# Designing a minibinder for a DUF2493 protein

The target is a DUF2493 domain-containing protein from Bacteroidales.

Target sequence: MRLAIVGSRICPPVDIASYISVNPDTIVSGGATGADSFAKEYAVKNNIPIVEYLPEYWKYGRRAPIIRNIQIVENCDSILAFWNGFSRGTKFTIEYAAKKGVPCKVVRIS

Starting binder sequence: GHFTEYDAEFAEDVTERSIKALQKRDGRKMSAKEIADLYKKVRAFVKNNPEIDDGEEARRKIVALQ

Predicted complex (target, then binder):
Amino acid sequence: MRLAIVGSRICPPVDIASYISVNPDTIVSGGATGADSFAKEYAVKNNIPIVEYLPEYWKYGRRAPIIRNIQIVENCDSILAFWNGFSRGTKFTIEYAAKKGVPCKVVRIS
Amino acid sequence: GHFTEYDAEFAEDVTERSIKALQKRDGRKMSAKEIADLYKKVRAFVKNNPEIDDGEEARRKIVALQ
């Protein structure tokens, strides 16, 4: 199963393993810093393939980062989100996941 | 202009790119306060420069002002 790990770019170290009951077959992320960096570390440590969705500015201009978030939601089976309560990108991803019926666990950080 | 959800996401991406560049330039990690202050500057830049729609171009201009 494909687990997306998303979250705030300003994120304290998180123990991703403590939120996962069954290791996914693939980790999906946005390739950013913060939560995405910890997702990459977890994937490497556990030999789990990672798929990263990066903004495509040449195609979408300013819309590229939000479209990347849409791509993440549409290419995963569940989401683990580390949200500081303020990041609008993480909020959008959480709300879009709810709209599309993708299970999403939100972990509030700080 | 309006500050859309697209602009907010763009500003977050530009801030991340800028943090990486500034940390490399300065040889140290930025504090949470420095990052919050940078994000405020990036949001203002994005609002005031609607013609700039590329993340690396915006990052270059932001870093040049720091």

All structures and changes in binding described here are computed predictions, not measurements.

## F10K

In the binder's first helix, F10 rests against target residues Y57 and R62. The first variant replaces it with lysine. Set against the incumbent (the best design so far, here the starting one), F10K is predicted to underperform by a wide margin. No reliable bound arrangement emerges. The replacement probably both removes aromatic packing and brings a positive charge close to an arginine. F10 stays.

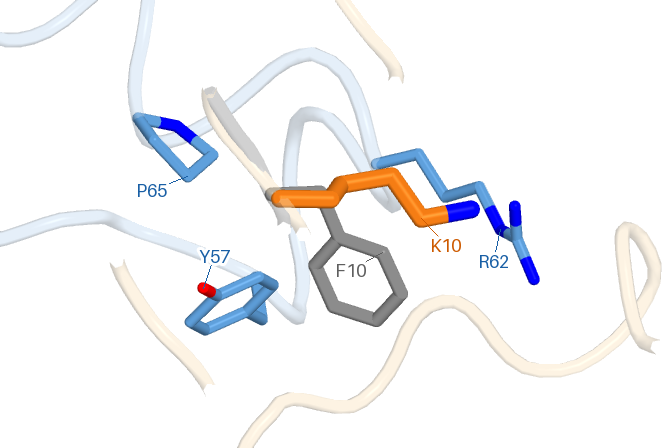
F10K is laid onto the earlier design's pose beside target Y57, R62 and P65, with the old side chain gray, the new one orange and target residues blue. These views use one predicted model apiece and draw its polar contacts as dashes; the description keeps to bonds found in a majority of the models.

## N49Q

Binder loop residue N49 makes a backbone hydrogen bond to target R62. In the N49Q variant, predicted recognition of the target is about equal to the incumbent's. Q49 keeps the bond, as is reasonable for a main-chain contact, although binder E12 loses a hydrogen bond to target R88 and binder I35 leaves target I10. The replacement is not kept.

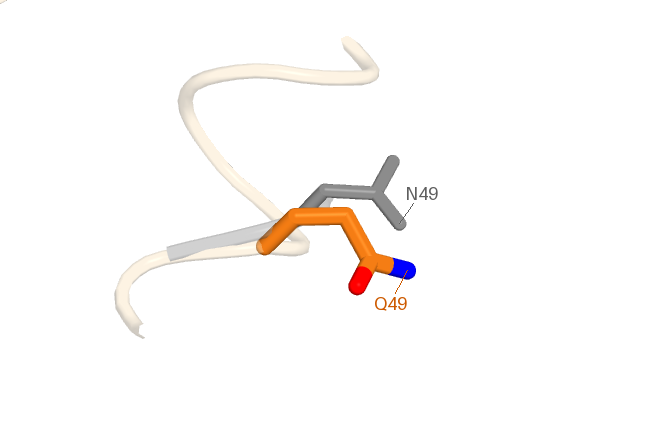
N49Q is shown with no target residue near enough to draw.

## D13L

Leucine replaces D13 of the binder's first helix, which on the target forms a salt bridge with R9, hydrogen-bonds to Y57 and lies against P65. Predicted binding deteriorates sharply. The variant cannot be placed with confidence, likely because leucine, though similar in shape to aspartate, offers nothing to polar partners. D13 is retained.

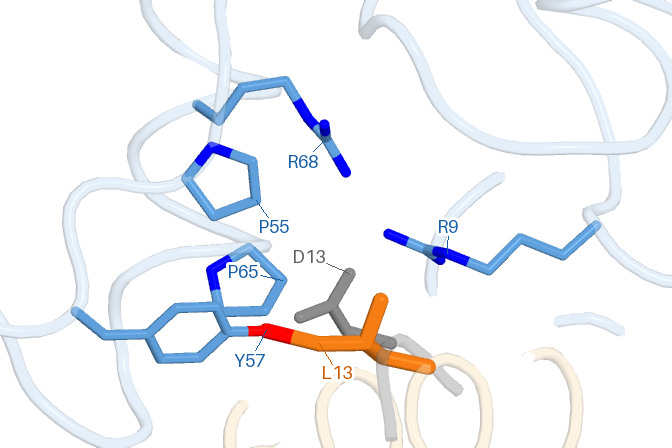
D13L is shown with target R9, P55, Y57, P65 and R68.

## R17K

R17, also in the binder's first helix, only grazes target Y57. With lysine in its place, the design is predicted to fall behind the incumbent. Its bound position is uncertain, and so faint an original contact does not explain the loss from a replacement that preserves charge. R17 stays.

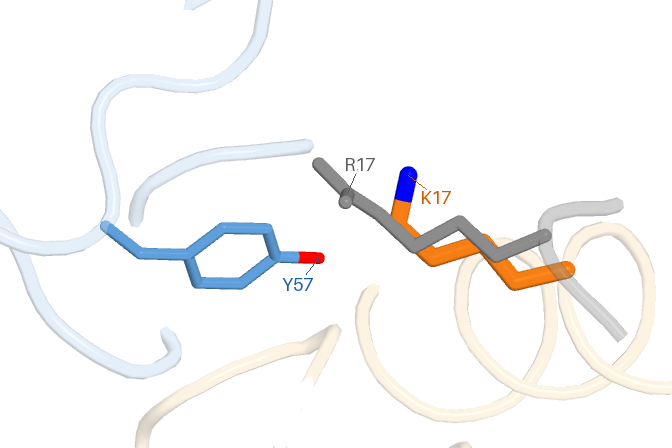
R17K appears beside target Y57.

## E12L

The binder's first-helix E12 forms a salt bridge with target R9 and hydrogen bonds with target S87 and the R88 backbone. In the E12L variant, modelled recognition is poorer than in the incumbent. No dependable complex results. Leucine's side chain cannot accept hydrogen bonds, so it presumably leaves these target groups without a partner. E12 is retained.

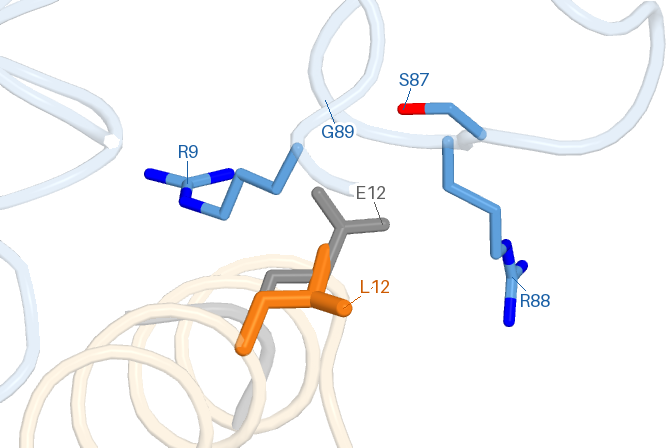
E12L is shown with target R9, S87, R88 and G89.

## Y39E

Glutamate replaces Y39, a residue of the binder's second helix that brushes target R88. Predicted binding improves, and this variant becomes the incumbent. E39 makes only a glancing contact with target I10, while binder D13 loses its salt bridge to target R9, so direct contacts do not account for the gain. One possibility is that added negative charge suits a target surface rich in arginine.

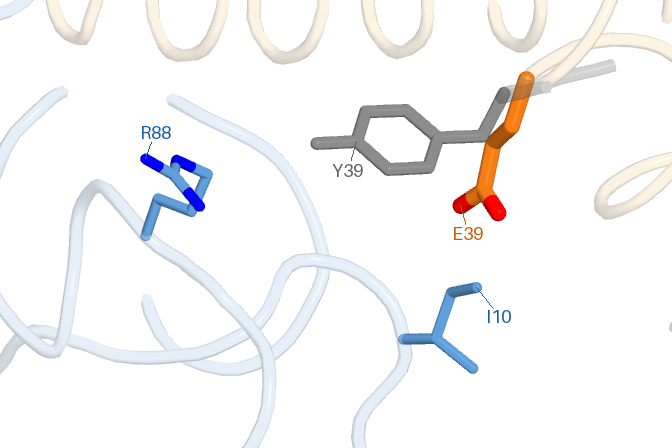
Y39E appears with target I10 and R88.

## I19V and G55E

Binder I19, in the first helix, lightly touches target R9, and binder G55, in the third, lightly touches target Y57. Together, I19V and G55E are predicted to underperform the incumbent. V19 has no lasting target contact, whereas E55 settles against Y57. Binder E9 also trades its hydrogen bond with target N69 for one to the target's G89 backbone. The shorter valine or the larger residue at position 55 could be responsible, and neither is kept.

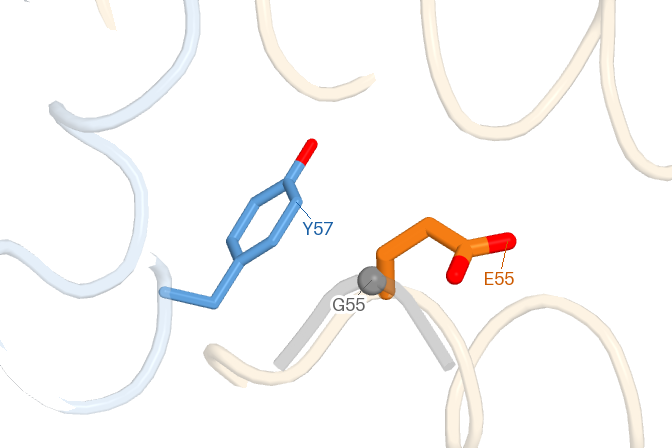
G55E is shown beside target Y57.

## E12K and D53I

In the incumbent, E12 pairs with target R9 and hydrogen-bonds along target S87 to G89, while binder loop residue D53 lies against target G61. With E12K and D53I, computed recognition is far poorer. There is no trustworthy bound structure. Reversing a charge beside an arginine is a plausible cause, but the isoleucine's effect cannot be separated from it. Both replacements are dropped.

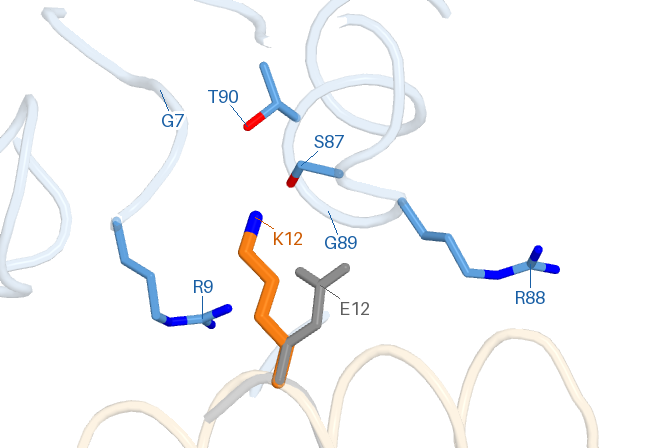
E12K is laid onto the earlier design's pose among target residues including R9, S87, R88 and G89.

## E9F and G55F

This variant puts phenylalanine at two binder positions. E9, in the first helix, contacts target I66 and G89 and hydrogen-bonds to target N69, while G55 just reaches target Y57. Predicted binding deteriorates greatly, and the binder finds no convincing placement. A bulky ring may crowd the interface at either site, though the pair does not reveal which. The incumbent stands.

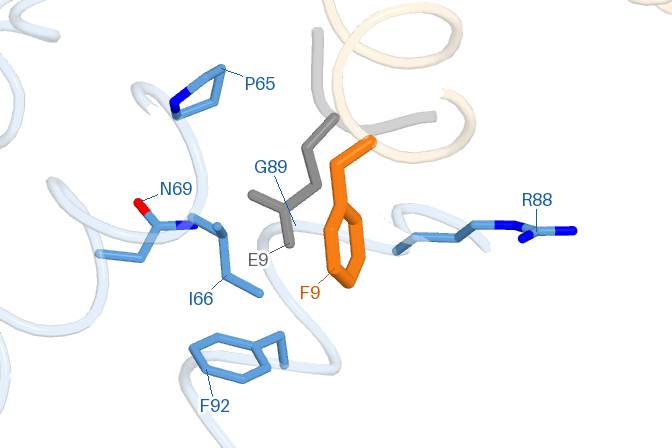
E9F appears among target residues including I66, N69, G89 and F92.

## I35Q and A36D

In the binder's second helix, I35 rests on target I10, and A36 has no consistent target contact. The combination of I35Q and A36D is predicted to outperform the incumbent, so both are carried forward with Y39E. Q35 still rests on I10, D36 gains no steady partner, and binder E12 loses its salt bridge to target R9. These contacts leave the gain unexplained. A more polar, more acidic helix may complement the nearby positive charge, but neither replacement can be credited alone.

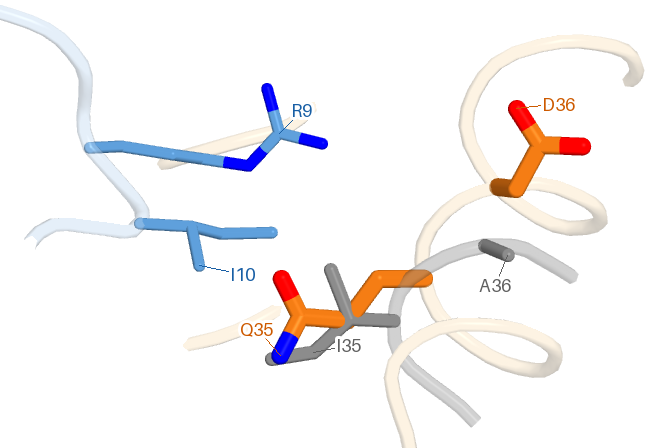
I35Q and A36D are shown with target R9 and I10.

## D54N

Binder loop residue D54 makes marginal contact with target Y57. In the D54N variant, predicted recognition is essentially that of the incumbent. N54 sits more fully against Y57, while binder E9 loses its packing with target G89. The charge at position 54 therefore seems to matter little. The incumbent is unchanged.

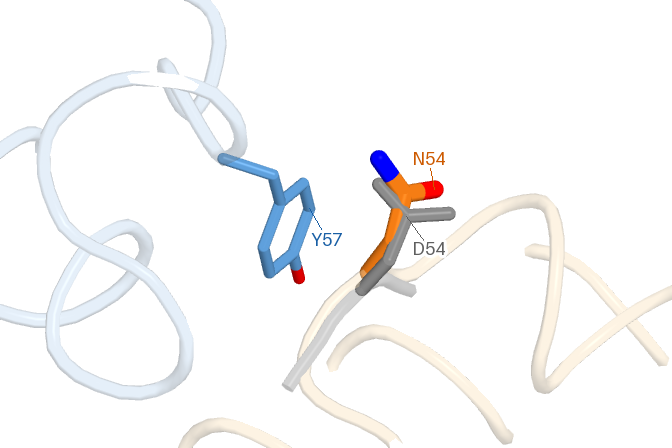
D54N appears next to target Y57.

## F10D and D54V

Aspartate replaces binder F10, whose ring meets target Y57 and R62, and valine replaces binder D54 at the edge of Y57. Expected binding falls steeply, and the complex is too uncertain to assign contacts. Valine may contribute, but the poor showing of both charges at position 10 suggests that losing the ring matters most. Neither replacement is kept.

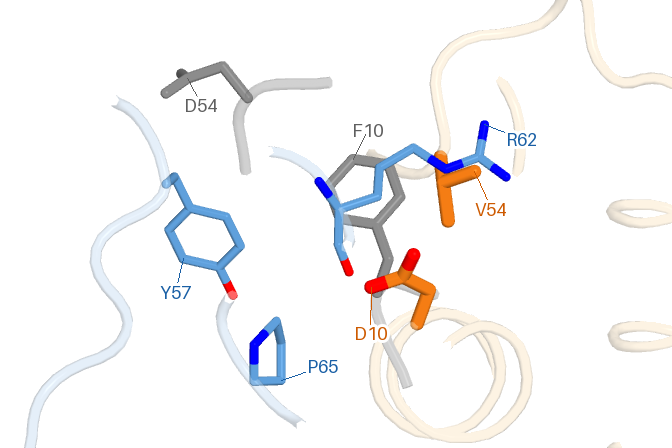
F10D and D54V are shown with target Y57, R62 and P65.

## V46Y

V46, in the binder's second helix, hydrogen-bonds through its backbone to target R62. Against the incumbent, V46Y is predicted to perform far worse. Y46 both packs and hydrogen-bonds with R62, but binder D7 loses its salt bridge to that arginine. Binder E12 regains its salt bridge with target R9 while losing its bonds to the target's R88 and G89 backbone. The large ring plausibly disturbs the seating around R62, so a locally attractive contact may be costly overall. V46 stays.

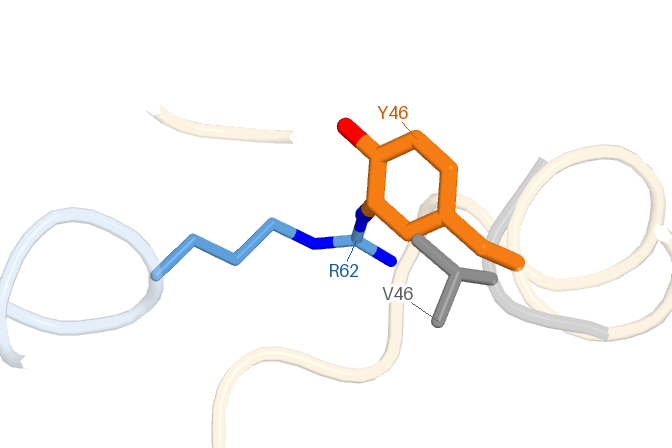
V46Y appears beside target R62.

## E9P

Binder E9, early in the first helix, lies against target I66 and G89 and hydrogen-bonds to target N69. In the E9P variant, predicted recognition is improved, making it the new incumbent.

P9 keeps the packing and gives up the hydrogen bond. Elsewhere, binder E12 gains a hydrogen bond to target S87, and binder A32 and Q35 meet target C11 and R9, respectively. Binder E5 leaves target I66, and binder E16 loses its contact with target A32 and its bond to the target's T33 backbone. Proline is often tolerated near the start of a helix, and its compact nonpolar ring may suit this patch while letting the binder settle differently.

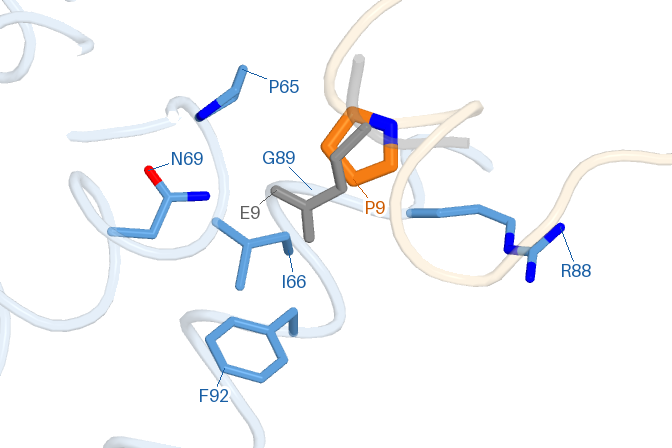
E9P is shown among target residues including P65, I66, N69 and G89.

## V46Q

Glutamine replaces binder V46, whose backbone bonds to target R62. Predicted binding deteriorates. Q46 loses that bond and scarcely reaches R62, and binder A32 parts from target C11, although the first helix adds packing with target P65 and I66. Taken with V46Y, this suggests that a small nonpolar side chain best preserves the arrangement around R62. Valine is retained.

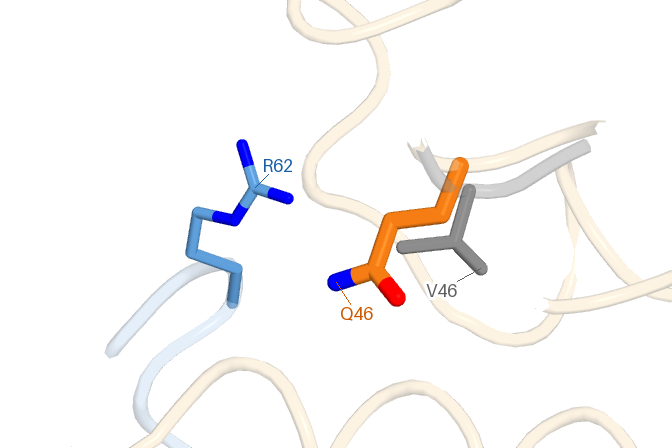
V46Q is shown next to target R62.

## E12D

Binder E12 now hydrogen-bonds to target S87 and to the backbone of target R88 and G89. Shortening it to aspartate gives a variant predicted to underperform the incumbent. D12 keeps the bonds to S87 and G89 but loses the one to R88, and binder R43 comes close to that like-charged target residue. Since the charge at position 12 is preserved, glutamate's extra reach appears to matter. E12 stays.

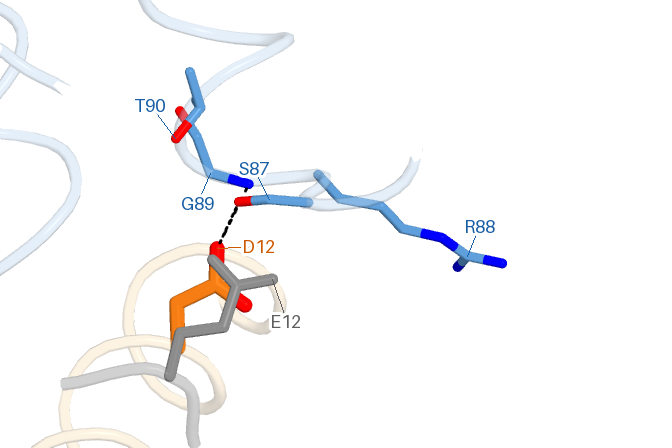
E12D appears with target S87, R88, G89 and T90.

## E39D and D53E

In the incumbent's second helix, E39 forms a salt bridge with target R9, and binder loop residue D53 rests on target G61. With E39D and D53E, modelled recognition is about unchanged. D39 only skims R9, and binder Q35 stops packing there, while E53 reaches both target G61 and R62. A loss and a gain may cancel, or both may be small. The pair is not adopted.

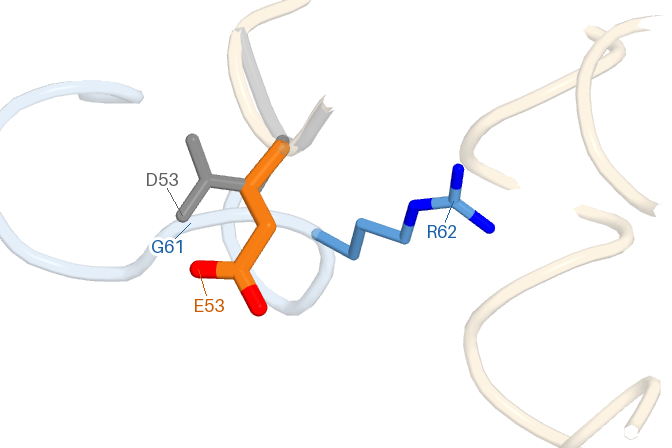
D53E is shown with target G61 and R62.

## I52Q

Glutamine replaces binder loop residue I52, another backbone partner of target R62. Predicted binding holds steady. Q52 keeps the hydrogen bond, which suggests that the main chain matters more here than the side chain. Binder P9 and F10 gain contact with target P65 as binder A32 loses target C11. I52 remains.

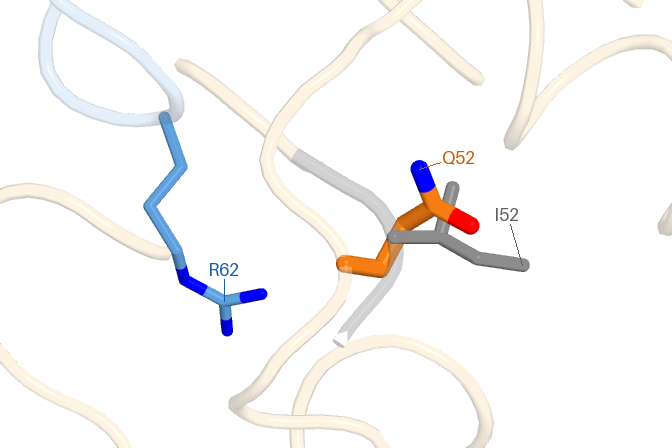
I52Q appears beside target R62.

## D53E and G55A

Binder D53 contacts target G61, and nearby G55 of the binder's third helix grazes target Y57. Combining D53E with G55A gives a variant predicted to roughly match the incumbent. E53 extends to target R62, and A55 lies against Y57. Elsewhere, packing is gained at target R88 and R9 and lost at target P65 and C11. These exchanges apparently bring no net benefit, and the incumbent stands.

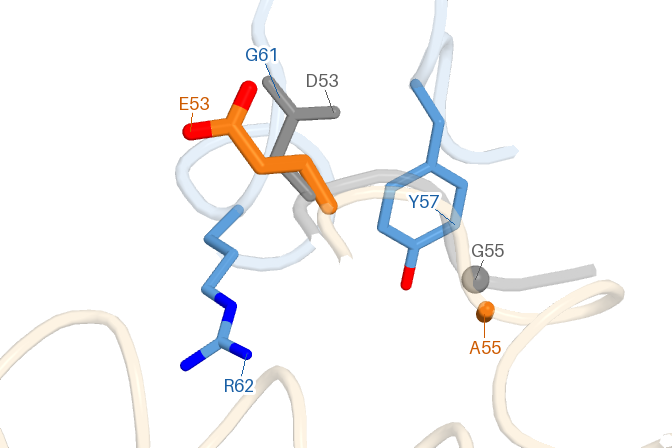
D53E and G55A are shown with target Y57, G61 and R62.

## The design carrying E9P, I35Q, A36D and Y39E

The best design overall carries these four replacements. It is predicted to bind far better than the starting design, and its interface is modelled with confidence.

Final binder sequence: GHFTEYDAPFAEDVTERSIKALQKRDGRKMSAKEQDDLEKKVRAFVKNNPEIDDGEEARRKIVALQ

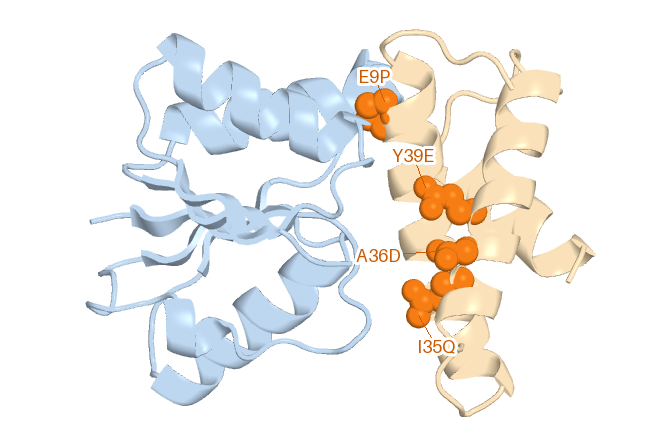
The whole final complex is shown with the target pale blue, the binder pale orange and the side chains that differ from the start as orange spheres.

## What this target wants from a binder

The predictions favor a first helix that combines close packing with well-placed acids. Binder position 10 suits an aromatic ring against target Y57 and R62, and position 9 suits a compact proline against target I66 and G89. Position 12 favors glutamate, long enough to bond along target S87 to G89, and position 13 favors aspartate facing target Y57. Arginine is preferred to lysine at position 17, for reasons the contacts do not show.

Two target arginines gather much of the remaining interface. Near target R9, the predictions favor a polar, acidic second helix: in the final model, binder Q35 hydrogen-bonds to it, and binder D36 and E39 form salt bridges that are absent when those residues are first introduced. Target R62 is held by binder D7 and the backbones of binder V46, N49 and I52. Valine is favored at position 46, whereas the loop tolerates glutamine at 49 or 52, asparagine at 54 and, in the pairs tried, glutamate at 53.

The predictions disfavor a charge at binder position 10, leucine in place of the acids at 12 and 13, a shorter acid at 12, and larger side chains at 46. Lysine at 12, phenylalanine at 9 and large residues at 55 also warrant caution, although each is tested only alongside another replacement.